The target was a bacterial type II toxin-antitoxin system RelE/ParE family toxin.

Target sequence: MKIMDGQTDVSSLADLGSVAVRLLCSGDFTALATQFGYALAYDRDPAVAIREELALSLSDLGASTLGPPPDQLPSVSYFEPNDTRLFALVEQYIPTDRTGHVLLELIVSSQGADKHVVLEQISAAA

Starting antibody Fv, numbered sequentially along each chain: VH: EVQLVESGGGLVQPGRSLRLSCTASGFPSFPRIVSWVRQAPGKGLEWVAEIDKRLLRGHTEYAESVKGRFTISRDDSKSIVYLQMNSLRTEDTALYYCTRGLKIKSDRPNSPAAYFDVWGKGTTVTVSS VL: DIQMTQSPSSVSASVGDRVTITCRASQSVDKFVNWYQQKPGKAPKLLIYAADNLESGVPSRFSGSGSGTDFTLTISSLQPEDFASYFCQQSYEYPRTFGGGTKVEME

Backbone model:
Amino acid sequence: MKIMDGQTDVSSLADLGSVAVRLLCSGDFTALATQFGYALAYDRDPAVAIREELALSLSDLGASTLGPPPDQLPSVSYFEPNDTRLFALVEQYIPTDRTGHVLLELIVSSQGADKHVVLEQISAAA
Amino acid sequence: EVQLVESGGGLVQPGRSLRLSCTASGFPSFPRIVSWVRQAPGKGLEWVAEIDKRLLRGHTEYAESVKGRFTISRDDSKSIVYLQMNSLRTEDTALYYCTRGLKIKSDRPNSPAAYFDVWGKGTTVTVSS
Amino acid sequence: DIQMTQSPSSVSASVGDRVTITCRASQSVDKFVNWYQQKPGKAPKLLIYAADNLESGVPSRFSGSGSGTDFTLTISSLQPEDFASYFCQQSYEYPRTFGGGTKVEME
């Protein structure tokens, strides 16, 4: 997803995170993949890859289901200037039916003058 | 049951190379964060190297004492993390553990915090003439 | 690099004693200090993560506290299986660094 320079503030990026979290929690993997892609899909269909990684993350936690989208907004952190083209990280820890969380991460990267948002990670977390 | 198993240790002369392997089994998914930690005989623990899959296709970091000589890498298809150790020195003599890290929430994306909850039994590297 | 200074280097104690181990960072590490137990011939075992979070399966007699530069691990009533070495580790930044360790021995 390409974004404009006016969309790189904390509020704009947190809103994008909230959209991604809602789509994941509702199981709309096709919409999530269409809007954000999935950086770790590799040669898989991105929607299938997201579904599989969510299932693996839940299994790693001994959990069966995601909870509802948290009331807390996604957190936004900015990378210090660096050679990696990384600009910002958007994170949400999503509760499960167990004590662990599924962590959703969006990454914002620079490519020339443009900025792009992509789903990078779905993982088990504490 | 989750397991990490180290292999590839041995006795080598200074200046030679070894490659350590860390094989992951029983995990629902291959560990995202893996570190090597070493312990010299009768000494404390020293973090050596780490690989984190999450940023850009694998972010790597090294202790200053091994930077330029050691290389950490991963092969997700085999569920293996490697530590290539070149130009070995006598001070590299230690028991080498691999360990799985889990991310802790922090505000510093360039330096993610983690804790290490699964450890292998280690593989011994002895560098001696 | 962030130096972790752990004290004492050893302590002699009896079953039932309260044991306190301290760790001081050379600069602030927020709450990102982990504590590990190691018995002779064994790999380290995680006890506490992020200063004060007890790992699953670790007895409640273990507790941690601190933030910034000063951290403590407390064993409220020492048991026979607690005679071991203990290490703090900062994970605030790379390179991750361990304290020098504390050996808890039978008096």
């Amino acid at each position: 997803m390409k974004i404009m320079d006016g969309q790189t503030d904390v509020s704009s990026l947190a809103d994008l995170g909230s959209v991604a979290v809602r789509l994941l929690c509702s199981g709309d993997f096709t919409a999530l993949a269409t809007q954000f892609g999935y950086a770790l899909a590799y040669d898989r269909d991105p929607a299938v890859a997201i579904r599989e990684e969510l299932a693996l993350s839940l299994s790693d936690l001994g959990a069966s289901t995601l909870g509802p989208p948290p009331d807390q907004l996604p957190s936004v952190s900015y990378f210090e200037p660096n050679d990696t083209r990384l600009f910002a990280l958007v994170e949400q820890y999503i509760p499960t039916d167990r004590t662990g969380h599924v962590l959703l991460e969006l990454i914002v990267s620079s490519q020339g003058a443009d900025k792009h948002v992509v789903l990078e990670q779905i993982s088990a977390a504490a | 049951e989750v397991q990490l198993v180290e292999s590839g240790g041995g006795l080598v002369q200074p200046g030679r190379s070894l490659r350590l392997s860390c094989t992951a089994s029983g995990f629902p998914s291959f560990p995202r964060i893996v570190s090597w930690v070493r312990q010299a005989p009768g000494k404390g623990l020293e973090w050596v190297a780490e690989i984190d899959k999450r940023l850009l296709r694998g972010h790597t970091e090294y202790a200053e004492s091994v930077k330029g000589r050691f290389t950490i890498s991963r092969d997700d298809s085999k569920s293996i993390v490697y530590l290539q150790m070149n130009s070995l020195r006598t001070e590299d003599t230690a028991l080498y553990y691999c360990t799985r890290g889990l991310k802790i929430k922090s505000d510093r994306p360039n330096s993610p915090a983690a804790y290490f909850d699964v450890w292998g039994k280690g593989t011994t590297v002895t560098v001696s003439s | 690099d962030i130096q972790m200074t752990q004290s004492p280097s050893s302590v002699s104690a009896s079953v039932g004693d309260r044991v306190t181990i301290t760790c001081r960072a050379s600069q602030s590490v927020d709450k990102f200090v982990n504590w590990y137990q190691q018995k002779p011939g064994k790999a380290p075992k995680l006890l506490i993560y992020a200063a004060d979070n007890l790992e699953s399966g670790v007895p409640s007699r273990f507790s941690g506290s601190g933030s910034g530069t000063d951290f403590t691990l407390t064993i409220s009533s020492l048991q026979p299986e607690d005679f071991a070495s203990y290490f703090c580790q900062q994970s605030y930044e790379y390179p991750r660094t361990f304290g020098g360790g504390t050996k808890v021995e039978m008096e």

All structures and binding effects described here were computed, and none was measured.

The first design made the swap heavy p.Lys103Ala in CDR-H3, where the lysine had formed salt bridges with target Glu91 and Glu105 and rested against target Leu103. It was predicted to be strongly beneficial and became the incumbent. The alanine lay against target Ala125 and made a backbone-to-backbone hydrogen bond with target Ala126, while heavy Arg32 and Asn110 gained hydrogen bonds to target Ser123 and Glu91, respectively. A better-seated loop probably outweighed the lost salt bridges.

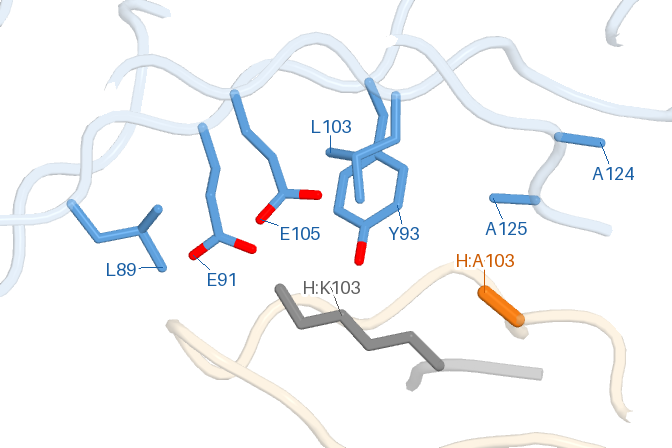
Heavy p.Lys103Ala, with the old side chain in gray, the new in orange, and target residues including Glu91, Glu105 and Ala125 in blue. Throughout, dashed lines are the polar contacts of just the one model drawn; the text follows the consensus of the predictions, so the two can differ.

Next came heavy p.Tyr115Lys, replacing a CDR-H3 tyrosine that leaned on target Ala126. Predicted to be advantageous, this swap was carried forward too. The lysine kept that contact, and heavy Leu102 now met target Ala124. A flexible, positive side chain may have suited the end of the target chain better than an aromatic ring, although no salt bridge appeared.

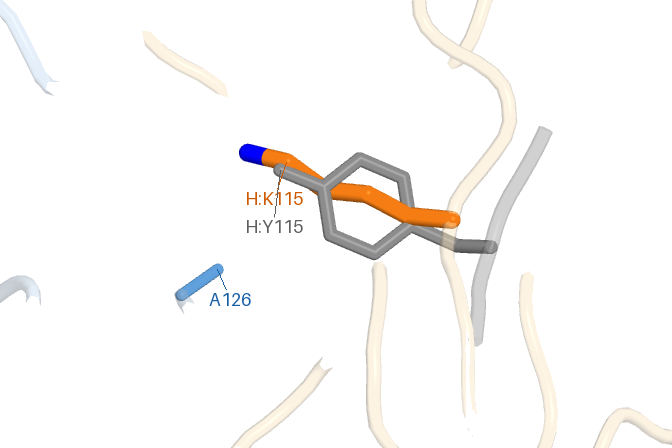
Heavy p.Tyr115Lys beside target Ala126.

The third design combined heavy p.Arg32Leu/p.Asp52Thr/p.Pro109His, one swap in each heavy CDR. The arginine had contacted target Gln121 and hydrogen-bonded to target Ser123, the aspartate had grazed Gln121, and the proline had grazed target Ser77 and Glu91. The set was predicted to be deleterious and was dropped. Leucine touched both of the arginine's partners without the hydrogen bond, threonine made no lasting contact, and histidine rested on Ser77. Heavy Lys53 also lost hold of target Leu40 and Gln121, so reduced hydrogen bonding was a plausible cause.

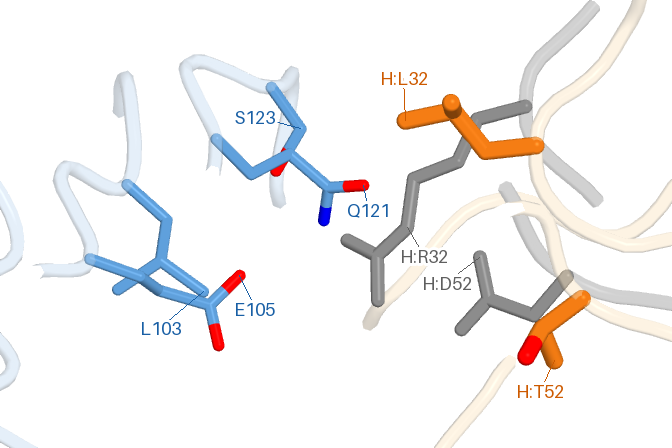
Heavy p.Arg32Leu/p.Asp52Thr near target Glu105, Gln121 and Ser123.

Heavy p.Phe30Val/p.Arg32Gly/p.Ile104Thr changed the same CDR-H1 arginine, a phenylalanine that skimmed target Leu56, and an isoleucine that skimmed target Tyr93 and Ala126. Against the incumbent, this was predicted to be severely damaging. Neither valine nor glycine held a steady contact. Threonine gained a backbone hydrogen bond with Tyr93 and sat against Ala126, but heavy Lys53 and Lys105 lost backbone bonds to the target. Stripping CDR-H1 of two large side chains may have unsettled neighboring loops.

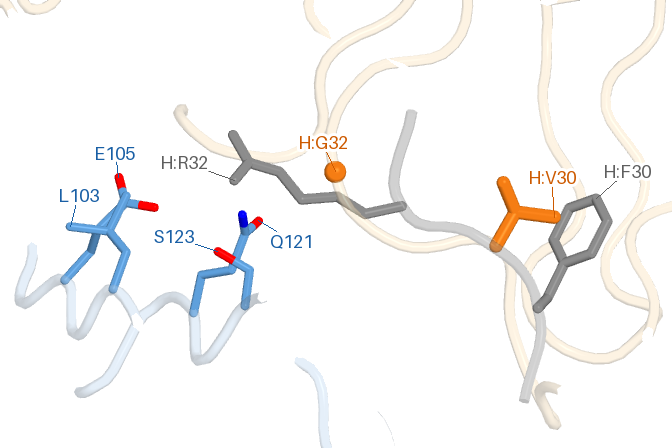
Heavy p.Phe30Val/p.Arg32Gly with target Leu103, Glu105, Gln121 and Ser123.

In heavy p.Pro28Gly/p.Arg32Lys/p.Ser106Gly, the arginine was replaced along with a proline lying on target Leu56 and a serine that had a backbone hydrogen bond with target Tyr93. The predicted effect was strongly deleterious. Lysine reached target Gln121 and Ser123 but made no hydrogen bond, and both glycines kept only faint contacts. Preserving the charge was not enough in this combination, perhaps because the glycines also loosened two loops.

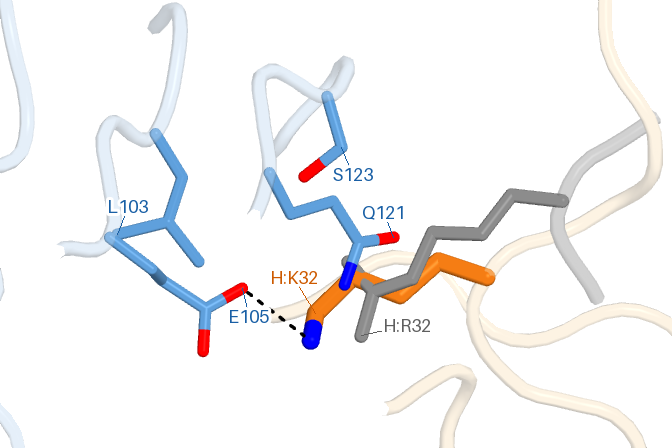
Heavy p.Arg32Lys facing target Glu105, Gln121 and Ser123.

The sixth design was heavy p.Arg57Tyr/p.Ala103Lys/p.Lys105Pro. In CDR-H2, the arginine had touched target Leu86 and formed salt bridges with target Glu105 and Glu120. The alanine had met target Ala125, the outgoing lysine had met target Tyr93 and His101, and both had bonded to the backbone of target Ala126. Together the swaps were predicted to be beneficial, giving a new incumbent. Tyrosine settled on target Thr84, and proline lay against Tyr93, His101 and Ala126. The restored heavy Lys103 kept the backbone bond and leaned on Tyr93 instead of resuming its original salt bridges. Proline may have stiffened CDR-H3 in a favorable shape, but no swap was tested alone.

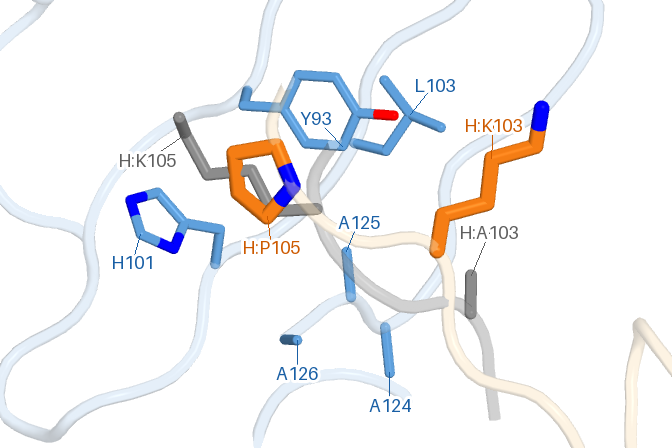
Heavy p.Ala103Lys/p.Lys105Pro among target Tyr93, His101, Ala125 and Ala126.

Heavy p.Arg32Leu/p.Arg54Phe/p.Pro109Ser replaced two arginines, both now salt-bridged to target Glu105, and a proline resting on target Ser75 and Ser77. This design was predicted to be damaging, so the incumbent stayed. Leucine retained only target Gln121, phenylalanine found target Phe79, Leu86 and Ile107, and serine hydrogen-bonded to the backbone of target Val76. The new contacts apparently did not repay the loss of both salt bridges and of the bond from heavy Lys53 to target Gln121.

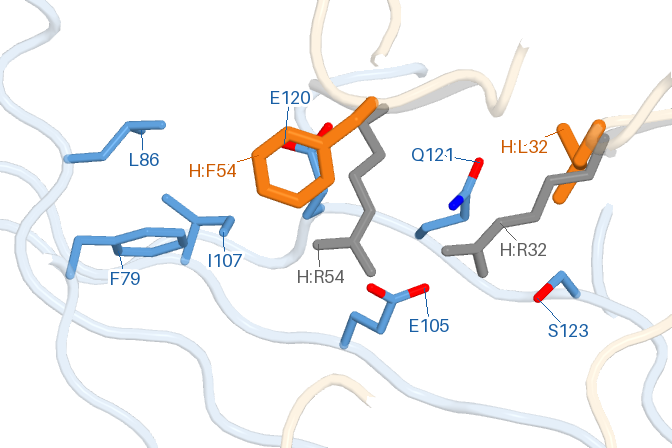
Heavy p.Arg32Leu/p.Arg54Phe with target Phe79, Leu86, Glu105, Ile107 and Gln121.

The eighth design carried heavy p.Arg32Thr/p.Ser106Phe/p.Asn110Val. The arginine had engaged target Glu105, Gln121 and Ser123, the serine had brushed target Tyr93, and the asparagine had touched target Leu89 and made a backbone hydrogen bond with target Glu91. A large deleterious effect was predicted. All three replacements made only glancing contacts. Losing two polar anchors probably cost more than was recovered elsewhere, including a salt bridge from heavy Lys103 to target Glu105.

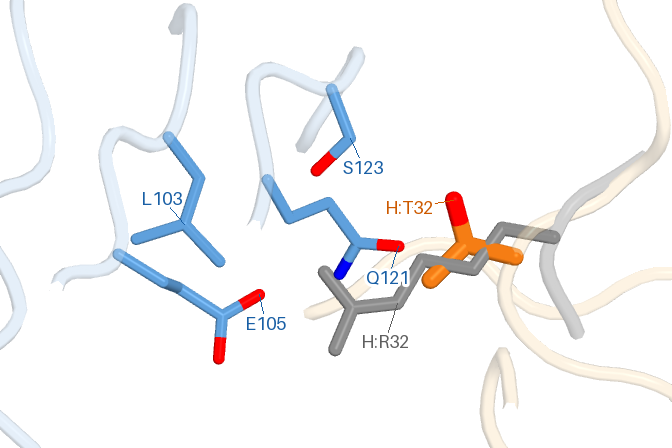
Heavy p.Arg32Thr beside target Glu105, Gln121 and Ser123.

Heavy p.Leu55Lys altered a CDR-H2 leucine that sat against target Ala39 and Ile107 and made a backbone hydrogen bond with target Glu120. It was predicted to be neutral and was not kept. Lysine preserved the Ala39 contact and the hydrogen bond, while heavy Leu56 took over at target Ile107, which likely compensated.

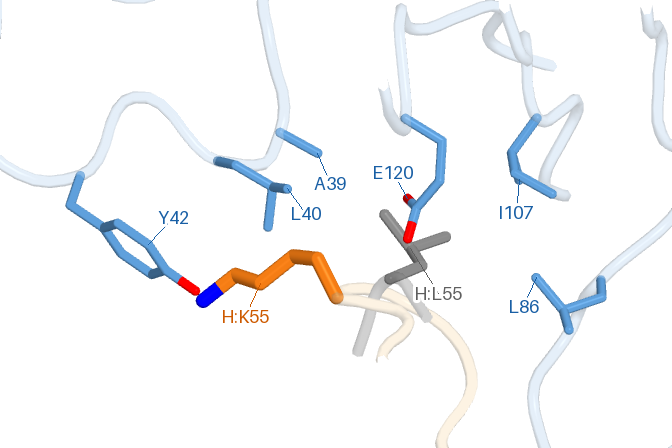
Heavy p.Leu55Lys near target Ala39, Ile107 and Glu120.

Then came heavy p.Lys53Gln/p.Lys103Ser/p.Ile104Ser. The first lysine had made a backbone hydrogen bond with target Gln121, the second had engaged target Tyr93 and Ala126, and the isoleucine had brushed that same pair. The combination was predicted to be highly damaging. Glutamine lost the bond to Gln121, whereas both serines reproduced the earlier contacts. That bond may have mattered, but the contacts alone did not explain so large a drop.

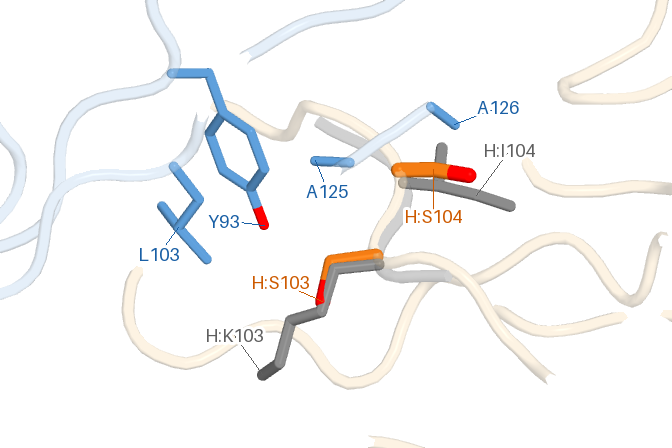
Heavy p.Lys103Ser/p.Ile104Ser with target Tyr93, Ala125 and Ala126.

The eleventh design isolated heavy p.Arg54Phe, removing one of the salt bridges to target Glu105. Alone, the swap was predicted to be tolerated, with no gain over the incumbent. The ring nestled against target Phe79, Leu89 and Ile107, apparently an even trade of charge pairing for hydrophobic contact. This suggested that the seventh design had suffered from its other swaps, or from losing both arginines at once.

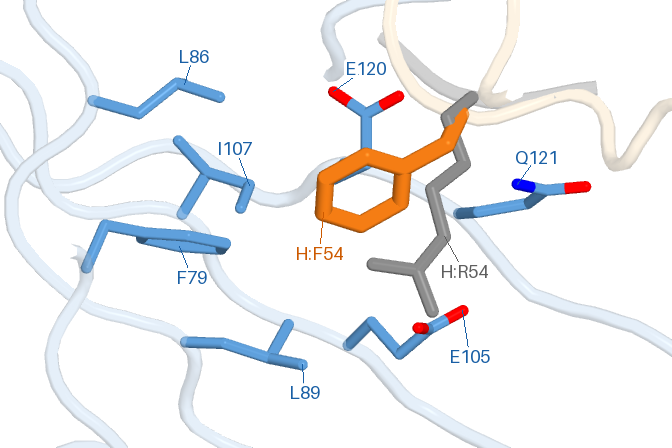
Heavy p.Arg54Phe among target Phe79, Leu89, Glu105 and Ile107.

Heavy p.Arg32Leu/p.Tyr57Leu/p.Lys115Arg replaced the arginine spanning target Glu105, Gln121 and Ser123, the tyrosine on target Thr84, and the lysine on target Ala126. The result was predicted to be strongly deleterious. The complex could not be modelled reliably, leaving no new contacts to interpret, though the outcome matched the other designs lacking heavy Arg32.

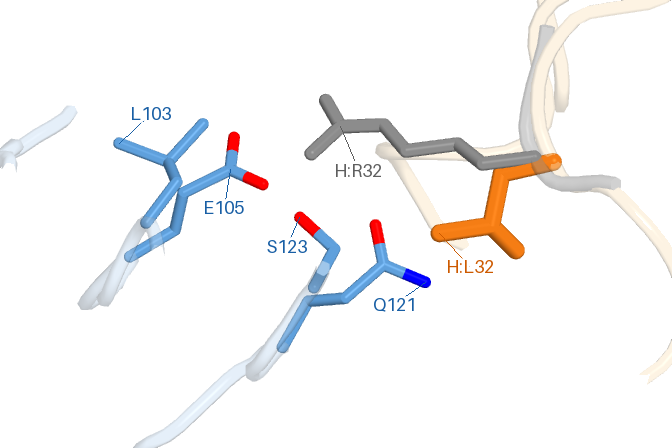
Heavy p.Arg32Leu with target Leu103, Glu105, Gln121 and Ser123.

With heavy p.Arg54Lys, the CDR-H2 arginine paired with target Glu105 became a lysine. The predicted effect was neutral, and the incumbent stood. Lysine formed the same salt bridge, suggesting that this pairing did not need arginine's guanidinium group.

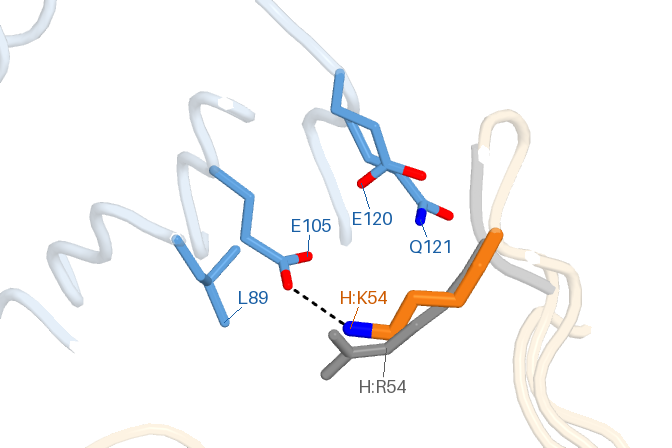
Heavy p.Arg54Lys near target Leu89, Glu105 and Glu120.

Heavy p.Lys115Ile exchanged the CDR-H3 lysine lying against target Ala126. This single swap was predicted to be severely damaging and was discarded. Isoleucine still touched Ala126, so the contacts offered no explanation. Since lysine had also outperformed tyrosine, its charge or flexibility may have been what counted.

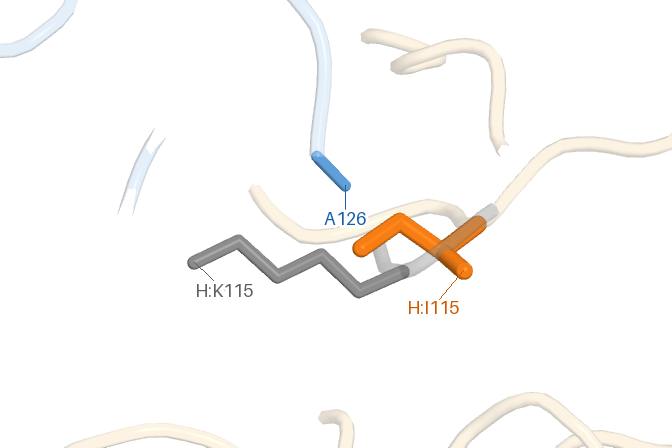
Heavy p.Lys115Ile beside target Ala126.

The best overall was the sixth design, which had a confidently modelled interface and was predicted to bind far better than the start. It carried heavy p.Arg57Tyr/p.Lys105Pro/p.Tyr115Lys, with heavy Lys103 restored and the light chain unchanged.

Final sequence: VH: EVQLVESGGGLVQPGRSLRLSCTASGFPSFPRIVSWVRQAPGKGLEWVAEIDKRLLYGHTEYAESVKGRFTISRDDSKSIVYLQMNSLRTEDTALYYCTRGLKIPSDRPNSPAAKFDVWGKGTTVTVSS VL: DIQMTQSPSSVSASVGDRVTITCRASQSVDKFVNWYQQKPGKAPKLLIYAADNLESGVPSRFSGSGSGTDFTLTISSLQPEDFASYFCQQSYEYPRTFGGGTKVEME

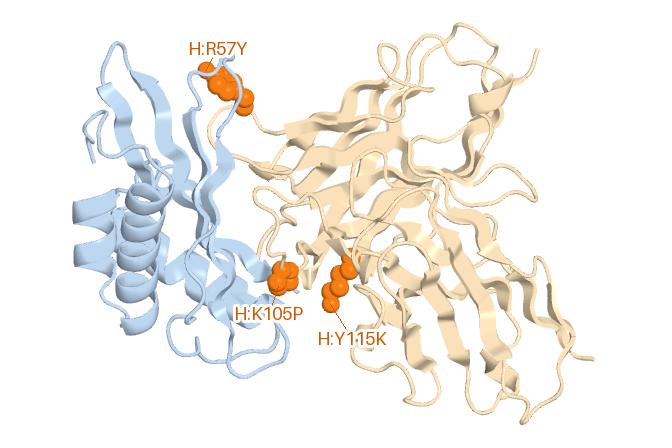
The whole final complex, with the target in pale blue, the binder in pale orange, and heavy p.Arg57Tyr/p.Lys105Pro/p.Tyr115Lys as orange spheres.

For this target, the predictions favored an interface carried by the heavy CDRs. Heavy Arg32 linked target Glu105, Gln121 and Ser123, and every design replacing it fared worse, although always alongside other swaps. Backbone hydrogen bonds from heavy Lys53, Leu55, Lys103 and Asn110 to target Gln121, Glu120, Ala126 and Glu91, respectively, also marked the preferred pose. Heavy position 103 accommodated alanine or, in the company of heavy Tyr57 and Pro105, lysine. Heavy position 115 preferred lysine to tyrosine or isoleucine. There was more freedom at heavy position 54, which accepted either a positive partner for target Glu105 or a phenylalanine for the adjacent hydrophobic patch, and at heavy position 55, which accepted leucine or lysine. The predictions argued against a hydrophobic residue at heavy position 115, against shrinking several loop side chains together, and against preserving salt bridges at the expense of backbone fit.